Target, a SnoaL-like domain-containing protein from Actinomycetes (possibly a single domain of it): MTTAVETTLAHFNAWTGGDFEEALRHVSPDVVCDTPNGTLTGPEAYRGFMGPFAASLRSSKLLAAFGDDHQALIMYDAETALVADAPGAELHTVRDGLITSIKIIFDRQPFVEARRS

Starting antibody Fv: VH: EVQLVESGGGLVQPGGSLRLSCATSGYTFSGNRIHWMRQAPGKGLEWVAGISPDTGHASHNQRFMDRFTISVDKSTSTAYMQMNSLRAEDTAVYYCARKGVNNDENSYGFGMVWGQGTLVTVSS VL: DIQMTQSPSSLSASVGDRVTITCRASQDIYDVLNWYQQKPGKAPKLLIYYKNALESGVPSRFSGSGSGTDYTLTISSLQPEDFATYYCQQTWKTPYTFGQGTKVEIK

Co-folded model of the target and the binder:
């Protein structure tokens, strides 16, 4: 039996390691992702949001991971081509080895500013 | 210094098999995906597959998936590609490459590093 | 599969010239595009990722631009070491397809 943390870390290692298709293998077809930009439903909407971020990634560092059989919470630092300091936190709900719910918290403002320049 | 060294290429008849190796060094093997690309003589680049060293899960270009199988050995920090039922159109230089965007605190592993390539020739 | 079409297939240029290479995707790839340089007998070298981010050690005369399906690599002042073949690659969806290449030759 895979804990929620194990699923979440496999997903994290895949998208930070440059293969978003592998990351999507851990995501339920019914996934709902809550972001500061709004709610995303389904793997393709999630890819549209997270895929470009992952593709822009220069480095990352996992700061903490906690969880139980059903949920996992991670926090990480990230450096991207657009934003040099882009920390994030994610709460995942996992069922049957698949992520069914993602809540992402990050500061939108540096990304807004980077696009204007 | 990050290095990837491919080996195992050579001359093989149609229908034959080869096993390619990608020996890695100079970085943390786990957390860094390895990709295989190929390039037929005088032709462009083609992505073949990628593999996660942590899970052993692979993503494949579907046109090769039934004949090419990729794997890793964490204990030797080596990736492999088993190539079966080889055809003349599989003649190419095969490269492995690693994208260094991982959770390691050490930044000298960043960026994309390619091996030198190994030539596979499929000919009667 | 997402098809990547490069233009031109080849070009001749002189040192100091501004060189522009285009790459068109068969569908939106959301800026998830890389540019590579390859010299004869050598492995490709990543120049640009995520449309316009320069890989470490790549000279600033290389730049990328574009959006949606249309992308461009620009070399602002061609140097002798820039005579090579250039490839674009999308990594938005598998298979991660390359353009057919653009050979830049000395005039």
């Amino acid at each position: 039996m895979t804990t929620a943390v194990e699923t979440t870390l496999a997903h994290f290692n895949a998208w930070t390691g440059g293969d978003f298709e592998e990351a999507l293998r851990h995501v339920s077809p019914d996934v709902v992702c809550d972001t500061p930009n709004g709610t995303l439903t389904g793997p393709e909407a999630y890819r549209g949001f997270m895929g470009p971020f992952a593709a822009s990634l220069r480095s990352s560092k996992l700061l903490a991971a906690f969880g139980d059989d059903h949920q996992a919470l991670i926090m990480y630092d990230a450096e991207t081509a657009l934003v040099a300091d882009a920390p994030g936190a994610e709460l995942h709900t996992v069922r049957d080895g698949l992520i069914t719910s993602i809540k992402i918290i990050f500061d939108r403002q540096p990304f807004v500013e980077a696009r204007r320049s | 210094e990050v290095q990837l060294v491919e080996s195992g290429g050579g001359l093989v008849q149609p229908g034959g098999s080869l096993r390619l190796s990608c020996a890695t060094s100079g970085y943390t093997f786990s957390g860094n995906r390895i990709h295989w690309m190929r390039q037929a003589p005088g032709k462009g680049l083609e992505w073949v597959a990628g593999i996660s060293p942590d899970t052993g899960h692979a993503s494949h270009n579907q046109r090769f998936m039934d004949r090419f199988t990729i794997s890793v050995d964490k204990s030797t920090s080596t990736a492999y590609m088993q190539m079966n039922s080889l055809r003349a159109e599989d003649t190419a230089v095969y490269y492995c490459a690693r994208k260094g965007v991982n959770n390691d605190e050490n930044s000298y592993g960043f960026g994309m590093v390619w091996g030198q390539g190994t030539l596979v020739t499929v000919s009667s | 599969d997402i098809q990547m079409t490069q233009s031109p297939s080849s070009l001749s240029a002189s040192v100091g010239d501004r060189v522009t290479i285009t790459c068109r995707a068969s569908q939106d790839i959301y800026d998830v595009l890389n540019w590579y340089q390859q010299k004869p007998g050598k492995a490709p070298k990543l120049l640009i990722y995520y449309k316009n981010a320069l890989e470490s050690g790549v000279p600033s005369r290389f730049s990328g631009s574009g959006s949606g399906t249309d992308y461009t690599l620009t070399i602002s002042s061609l140097q002798p070491e820039d005579f090579a073949t250039y490839y674009c690659q999308q990594t938005w969806k598998t298979p991660y397809t390359f353009g057919q290449g653009t050979k830049v030759e000395i005039k």

The site spanned helical residues around Glu21 and Glu44–Ser56, a loop at Gly18–Asp19, and a strand beginning at Arg58. Antibody residues carry HC (heavy chain) or LC (light chain) and are numbered sequentially along each chain; unprefixed residues are the target's. All structures and binding outcomes here were computed, not measured.

Round 1, HC His57Lys + LC Trp92Phe, came out ahead of the starting antibody in the prediction and became the working design. In CDR-L3, the smaller ring kept the contacts with Arg47, Gly48 and Pro52, and the backbone hydrogen bond to Arg47 survived. In CDR-H2, the lysine gave up histidine's hydrogen bond to Glu22 and lay against Arg25. Elsewhere, HC Asn102 formed backbone hydrogen bonds with Arg58 and Ser60, while HC Phe110 left Ser59. That strand pairing may explain the gain, which could not be assigned to either mutation.

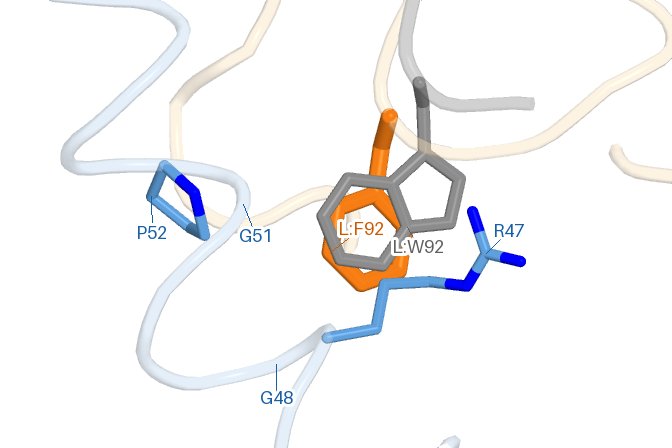
LC Trp92Phe beside Arg47, Gly48, Gly51 and Pro52, with the old side chain gray, the new one orange and target residues blue. Here and below, any dashes link polar atoms that lie close in one sampled model; only those that persist from model to model count as bonds in the text.

Round 2 tried HC Arg33Lys + LC Tyr49Phe. Predicted binding was about the same, and neither was kept. The CDR-H1 lysine preserved arginine's salt bridge to Asp19. At framework position LC 49, losing the hydroxyl removed a hydrogen bond to Arg58, but the ring rested against Arg58 and Ala81, perhaps compensating.

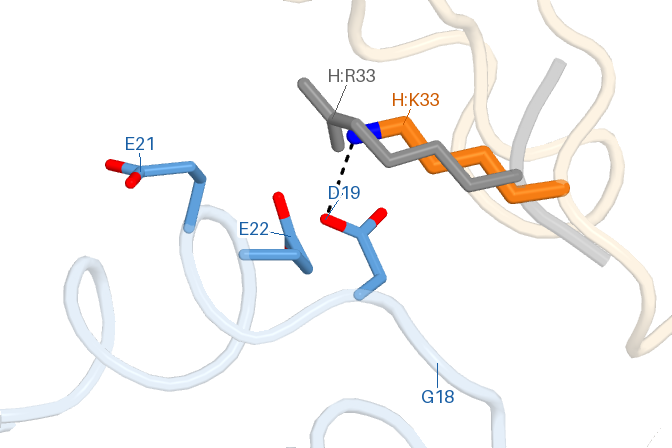
HC Arg33Lys near Gly18, Asp19, Glu21 and Glu22.

With HC Asp104Ile + HC Phe110Pro in round 3, predicted affinity fell, and the working design stood. Both lay in CDR-H3. Isoleucine still touched Lys61 but lost aspartate's hydrogen bond to the Leu62 backbone, and proline lacked the phenyl ring's contact with Arg58. Either loss could have loosened the loop's hold on the strand.

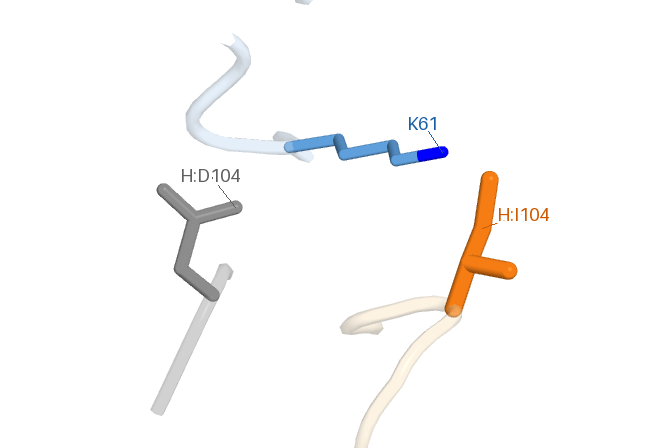
HC Asp104Ile near Lys61, with the old binder laid onto the new pose.

In round 4, HC Asn102Asp + LC Tyr30Asp made predicted binding much weaker and was dropped. HC Asp102 retained the strand pairing. In CDR-L1, LC Asp30 still met Pro52 and, along with LC Asp31, formed a salt bridge to Arg115. LC Tyr50 also hydrogen-bonded to Arg115, while LC Phe92 stopped resting against Arg47. The contacts did not explain so large a fall, though stripping water from the added charges may have been costly.

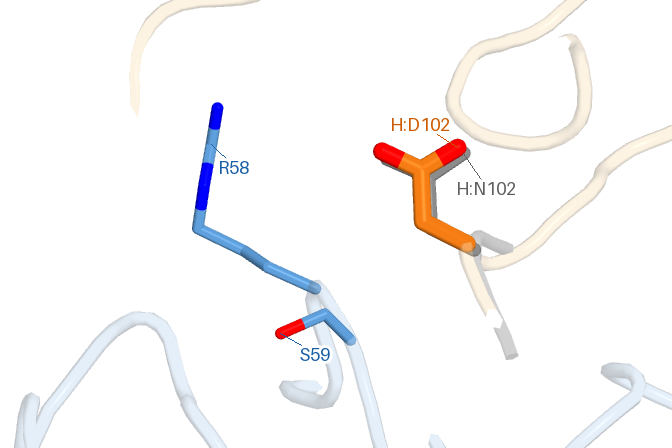
HC Asn102Asp beside Arg58 and Ser59.

Round 5, HC Phe110Tyr + LC Tyr49Phe, ranked lower and was set aside. Both rings stayed against Arg58, but the LC 49 hydrogen bond disappeared and the new HC 110 hydroxyl supplied none. HC Val101 also left Leu57, and HC Asn102 lost its bond to Ser60. Since LC Tyr49Phe had been tolerated in round 2, a disturbed CDR-H3 seemed the likelier cause.

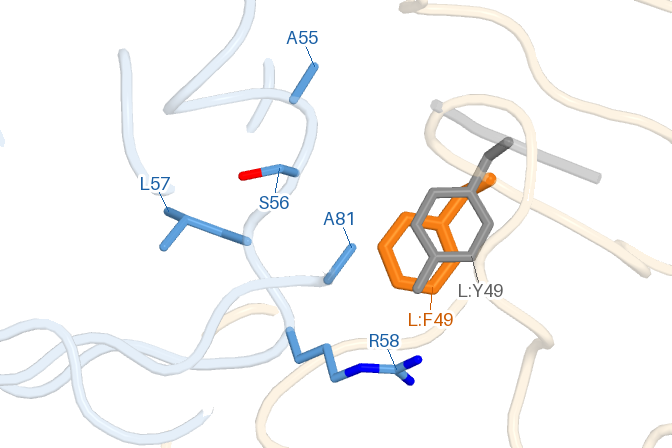
LC Tyr49Phe among Ala55, Ser56, Leu57, Arg58 and Ala81.

HC Asn102Gln + LC Phe92Asp, in round 6, came out far behind in the prediction and was discarded. The complex could not be placed reliably, so the new contacts were unknown. The pair lengthened the strand-pairing residue and put a charge where a ring had covered Gly48 and Pro52, plausibly upsetting both areas.

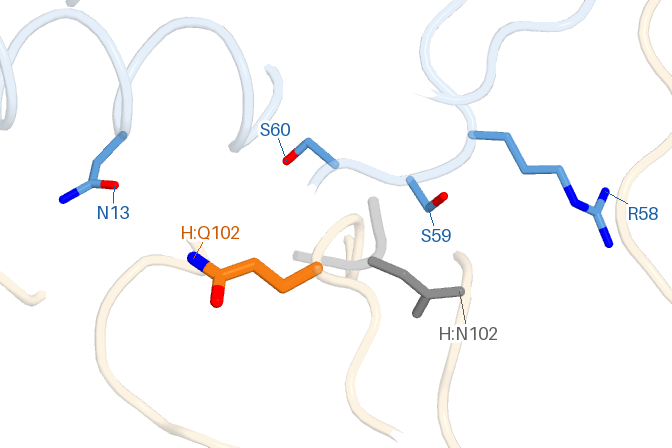
HC Asn102Gln with Asn13, Arg58, Ser59 and Ser60.

Round 7 tested HC Asn102Asp + LC Tyr30Phe. Predicted affinity fell, and the pair was not adopted. LC Phe30 kept the Pro52 contact, but this time HC Asp102 held no stable contact with the target. HC Asp104 left Lys61 and LC Tyr50 left Leu82. Release of the strand was a plausible cause, although the same aspartate had stayed paired in round 4.

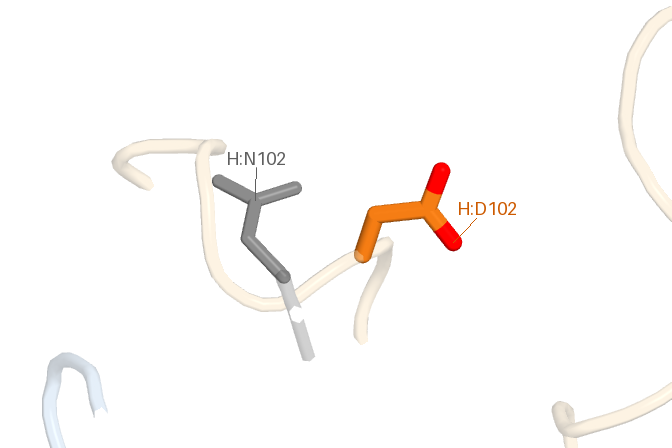
HC Asn102Asp, with the old binder laid onto the new pose and no target residue close enough to draw.

In round 8, HC Asn32Asp + LC Tyr30Leu left predicted binding essentially level, and the working design was retained. HC 32, in CDR-H1, only grazed Gly17 before and after. Leucine kept tyrosine's contact with Pro52 and added Gly48, suggesting that this patch accepted a nonpolar side chain without a ring.

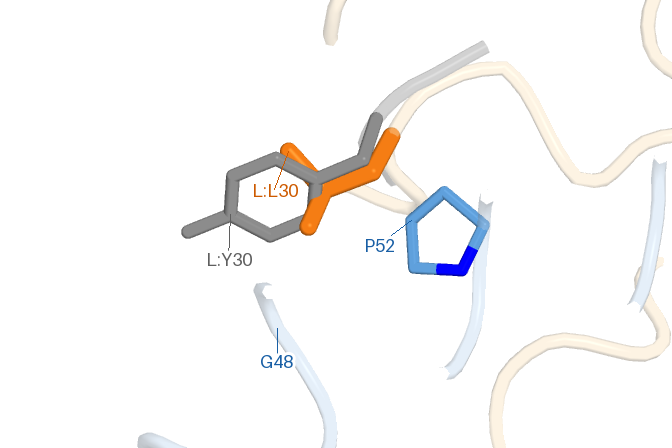
LC Tyr30Leu beside Gly48 and Pro52.

Round 9, HC Val101Glu + HC Asn102His, gave weaker predicted binding and went no further. Valine had rested on Leu57, whereas glutamate found no lasting partner. Histidine lost the backbone pairing and merely brushed Ser60, and HC Asp104 again left Lys61. A charge at a nonpolar contact and a bulkier neighbor may together have lifted CDR-H3 off the strand.

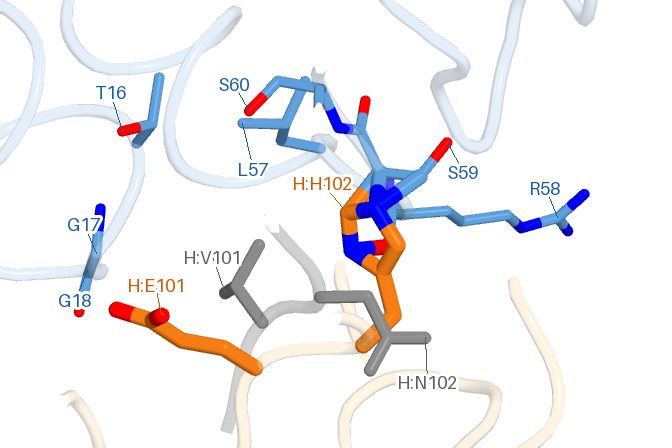
HC Val101Glu + HC Asn102His near Thr16–Gly18 and Leu57–Ser60.

With HC Arg33Lys + HC Lys57His in round 10, predicted affinity rose, and this became the working design. HC Lys33 kept the Asp19 salt bridge. The restored histidine regained its hydrogen bond to Glu22 while still touching Arg25. That recovered bond was the most visible explanation, and it hinted that round 1 had gained despite HC His57Lys, though no variant isolated this.

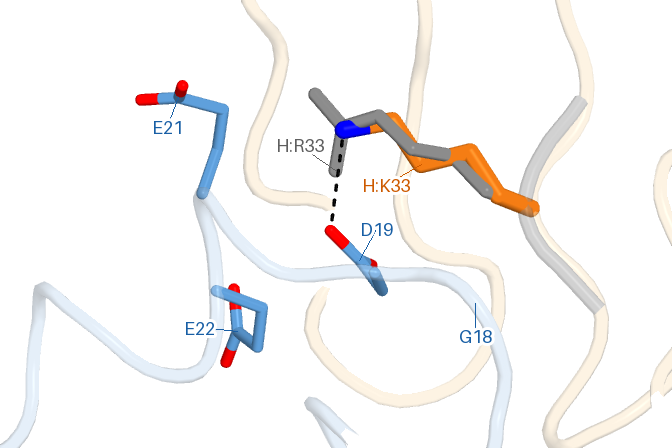
HC Arg33Lys with Gly18, Asp19, Glu21 and Glu22.

Round 11, HC Ser52Gly + HC Lys99Gly, was expected to hurt binding and was not kept. The CDR-H2 serine had hydrogen-bonded to Asp19 and Glu22; glycine only skimmed Asp19. In CDR-H3, HC 99 lost its faint contact with Gly17 and Gly18. HC Tyr108 reached Arg58, but the bond from HC Thr55 to Glu22 and the HC Asn102 strand pairing both vanished. The missing hydroxyl and the added flexibility could each have contributed.

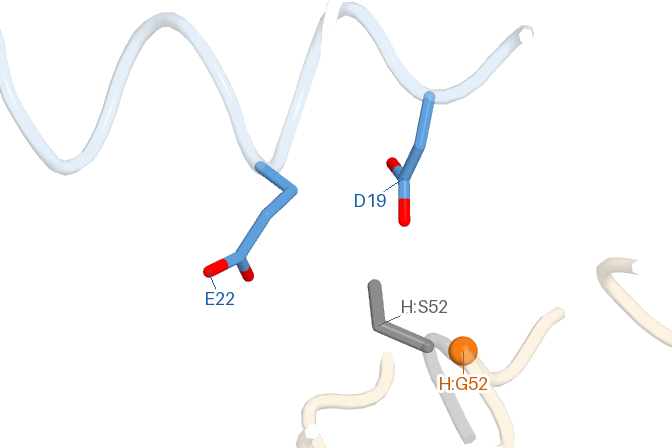
HC Ser52Gly beside Asp19 and Glu22.

For HC His57Ser + LC Lys93Asp in round 12, predicted binding was far weaker, so the working design stayed. Serine still hydrogen-bonded to Glu22, though it no longer lay against it, and the HC Ala58 backbone gained a bond to Arg25. The CDR-L3 charge reversal traded a salt bridge with Glu44 for one with Arg47 and placed a carboxylate near Glu21. Repulsion there may have outweighed the new bridge.

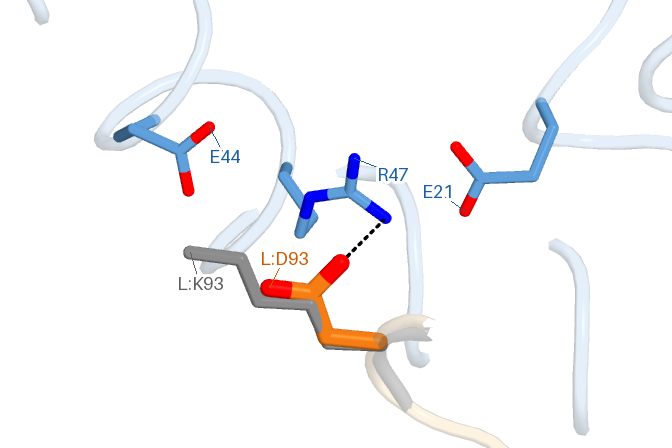
LC Lys93Asp among Glu21, Glu44 and Arg47.

Round 13, HC Ser59Leu + LC Ala53Asp, ranked much lower and was rejected. Both small residues had been at the fringe of the interface. The CDR-H2 leucine now pressed against Glu21, and the CDR-L2 aspartate formed a salt bridge with Arg58 and met Ala81. These added contacts did not explain the result; crowding or partial burial of carboxylates was possible.

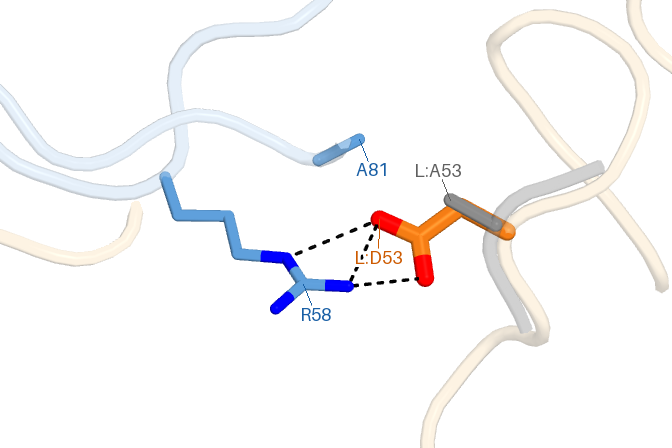
LC Ala53Asp beside Arg58 and Ala81.

In round 14, HC Asn102Met + LC Thr94Lys lowered predicted affinity sharply and was abandoned. Methionine kept the Ser59 contact and the backbone bond to Ser60, but not the one to Arg58. The CDR-L3 lysine touched Glu21 as threonine had, without forming a salt bridge. HC Ser52 lost its bond to Asp19 and HC Thr55 let go of Glu22, suggesting that the disturbance reached CDR-H2.

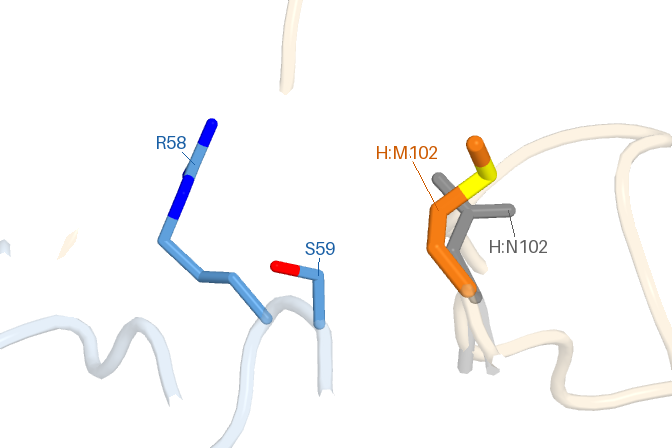
HC Asn102Met beside Arg58 and Ser59.

Round 15 tried HC Gly31Arg + HC Lys33Ala. Predicted binding was stronger, and both were carried forward. In CDR-H1, glycine had scarcely reached Gly17, whereas arginine lay along Asn13 and hydrogen-bonded to its backbone and to Thr16. Alanine gave up the Asp19 salt bridge, but its backbone bonded to that of Gly17. HC Ser52 now bonded to Asp19 through its backbone, and HC Val101 gained contact with Ser59. The shorter side chain may have let the loop settle closer, although the mutations were not tested separately.

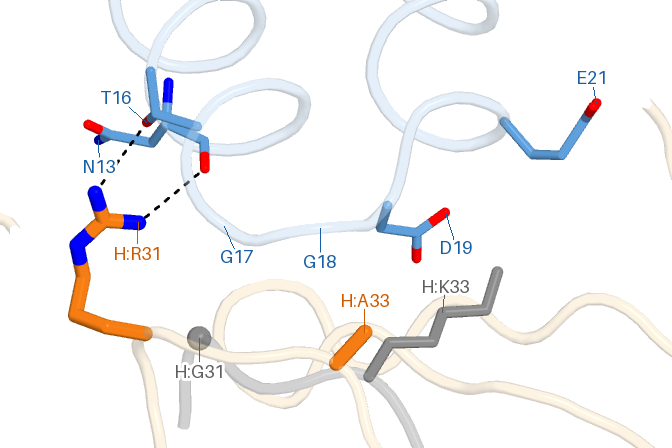
HC Gly31Arg + HC Lys33Ala with Asn13, Thr16, Gly17, Gly18, Asp19 and Glu21.

That design was the best overall, with a confidently modelled interface and much stronger predicted binding than the start. Its net mutations were HC Gly31Arg + HC Arg33Ala + LC Trp92Phe.

Final sequence: VH: EVQLVESGGGLVQPGGSLRLSCATSGYTFSRNAIHWMRQAPGKGLEWVAGISPDTGHASHNQRFMDRFTISVDKSTSTAYMQMNSLRAEDTAVYYCARKGVNNDENSYGFGMVWGQGTLVTVSS VL: DIQMTQSPSSLSASVGDRVTITCRASQDIYDVLNWYQQKPGKAPKLLIYYKNALESGVPSRFSGSGSGTDYTLTISSLQPEDFATYYCQQTFKTPYTFGQGTKVEIK

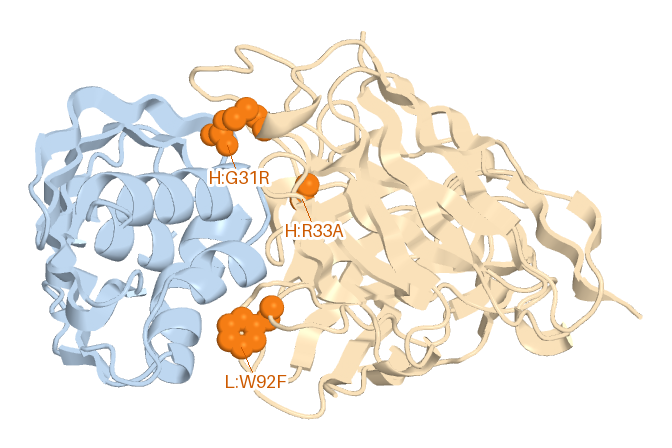
The whole final complex, target pale blue and antibody pale orange, with side chains that differ from the start as orange spheres.

For this target, the predictions favored hydrogen bonds along the Asn13–Glu22 stretch: arginine at HC 31 paired with a small residue at HC 33, and polar HC Ser52, HC Thr55 and HC His57 facing Asp19 and Glu22. The salt bridge to Asp19 appeared dispensable. On the strand, they favored backbone pairing through HC Asn102, supported by nonpolar HC Val101 and HC Phe110 and by HC Asp104 near Lys61 and Leu62. The Gly48–Ser56 surface suited aromatic or nonpolar side chains at LC 30, 32, 50 and 92, and Glu44 suited a positive charge at LC 93.

The predictions disfavored every pair that replaced HC Asn102, the double glycine substitution at HC 52 and 99, and every pair that added an aspartate to the light chain, even when it made a new salt bridge. Because all mutations came in pairs, these preferences for single positions remain inferences.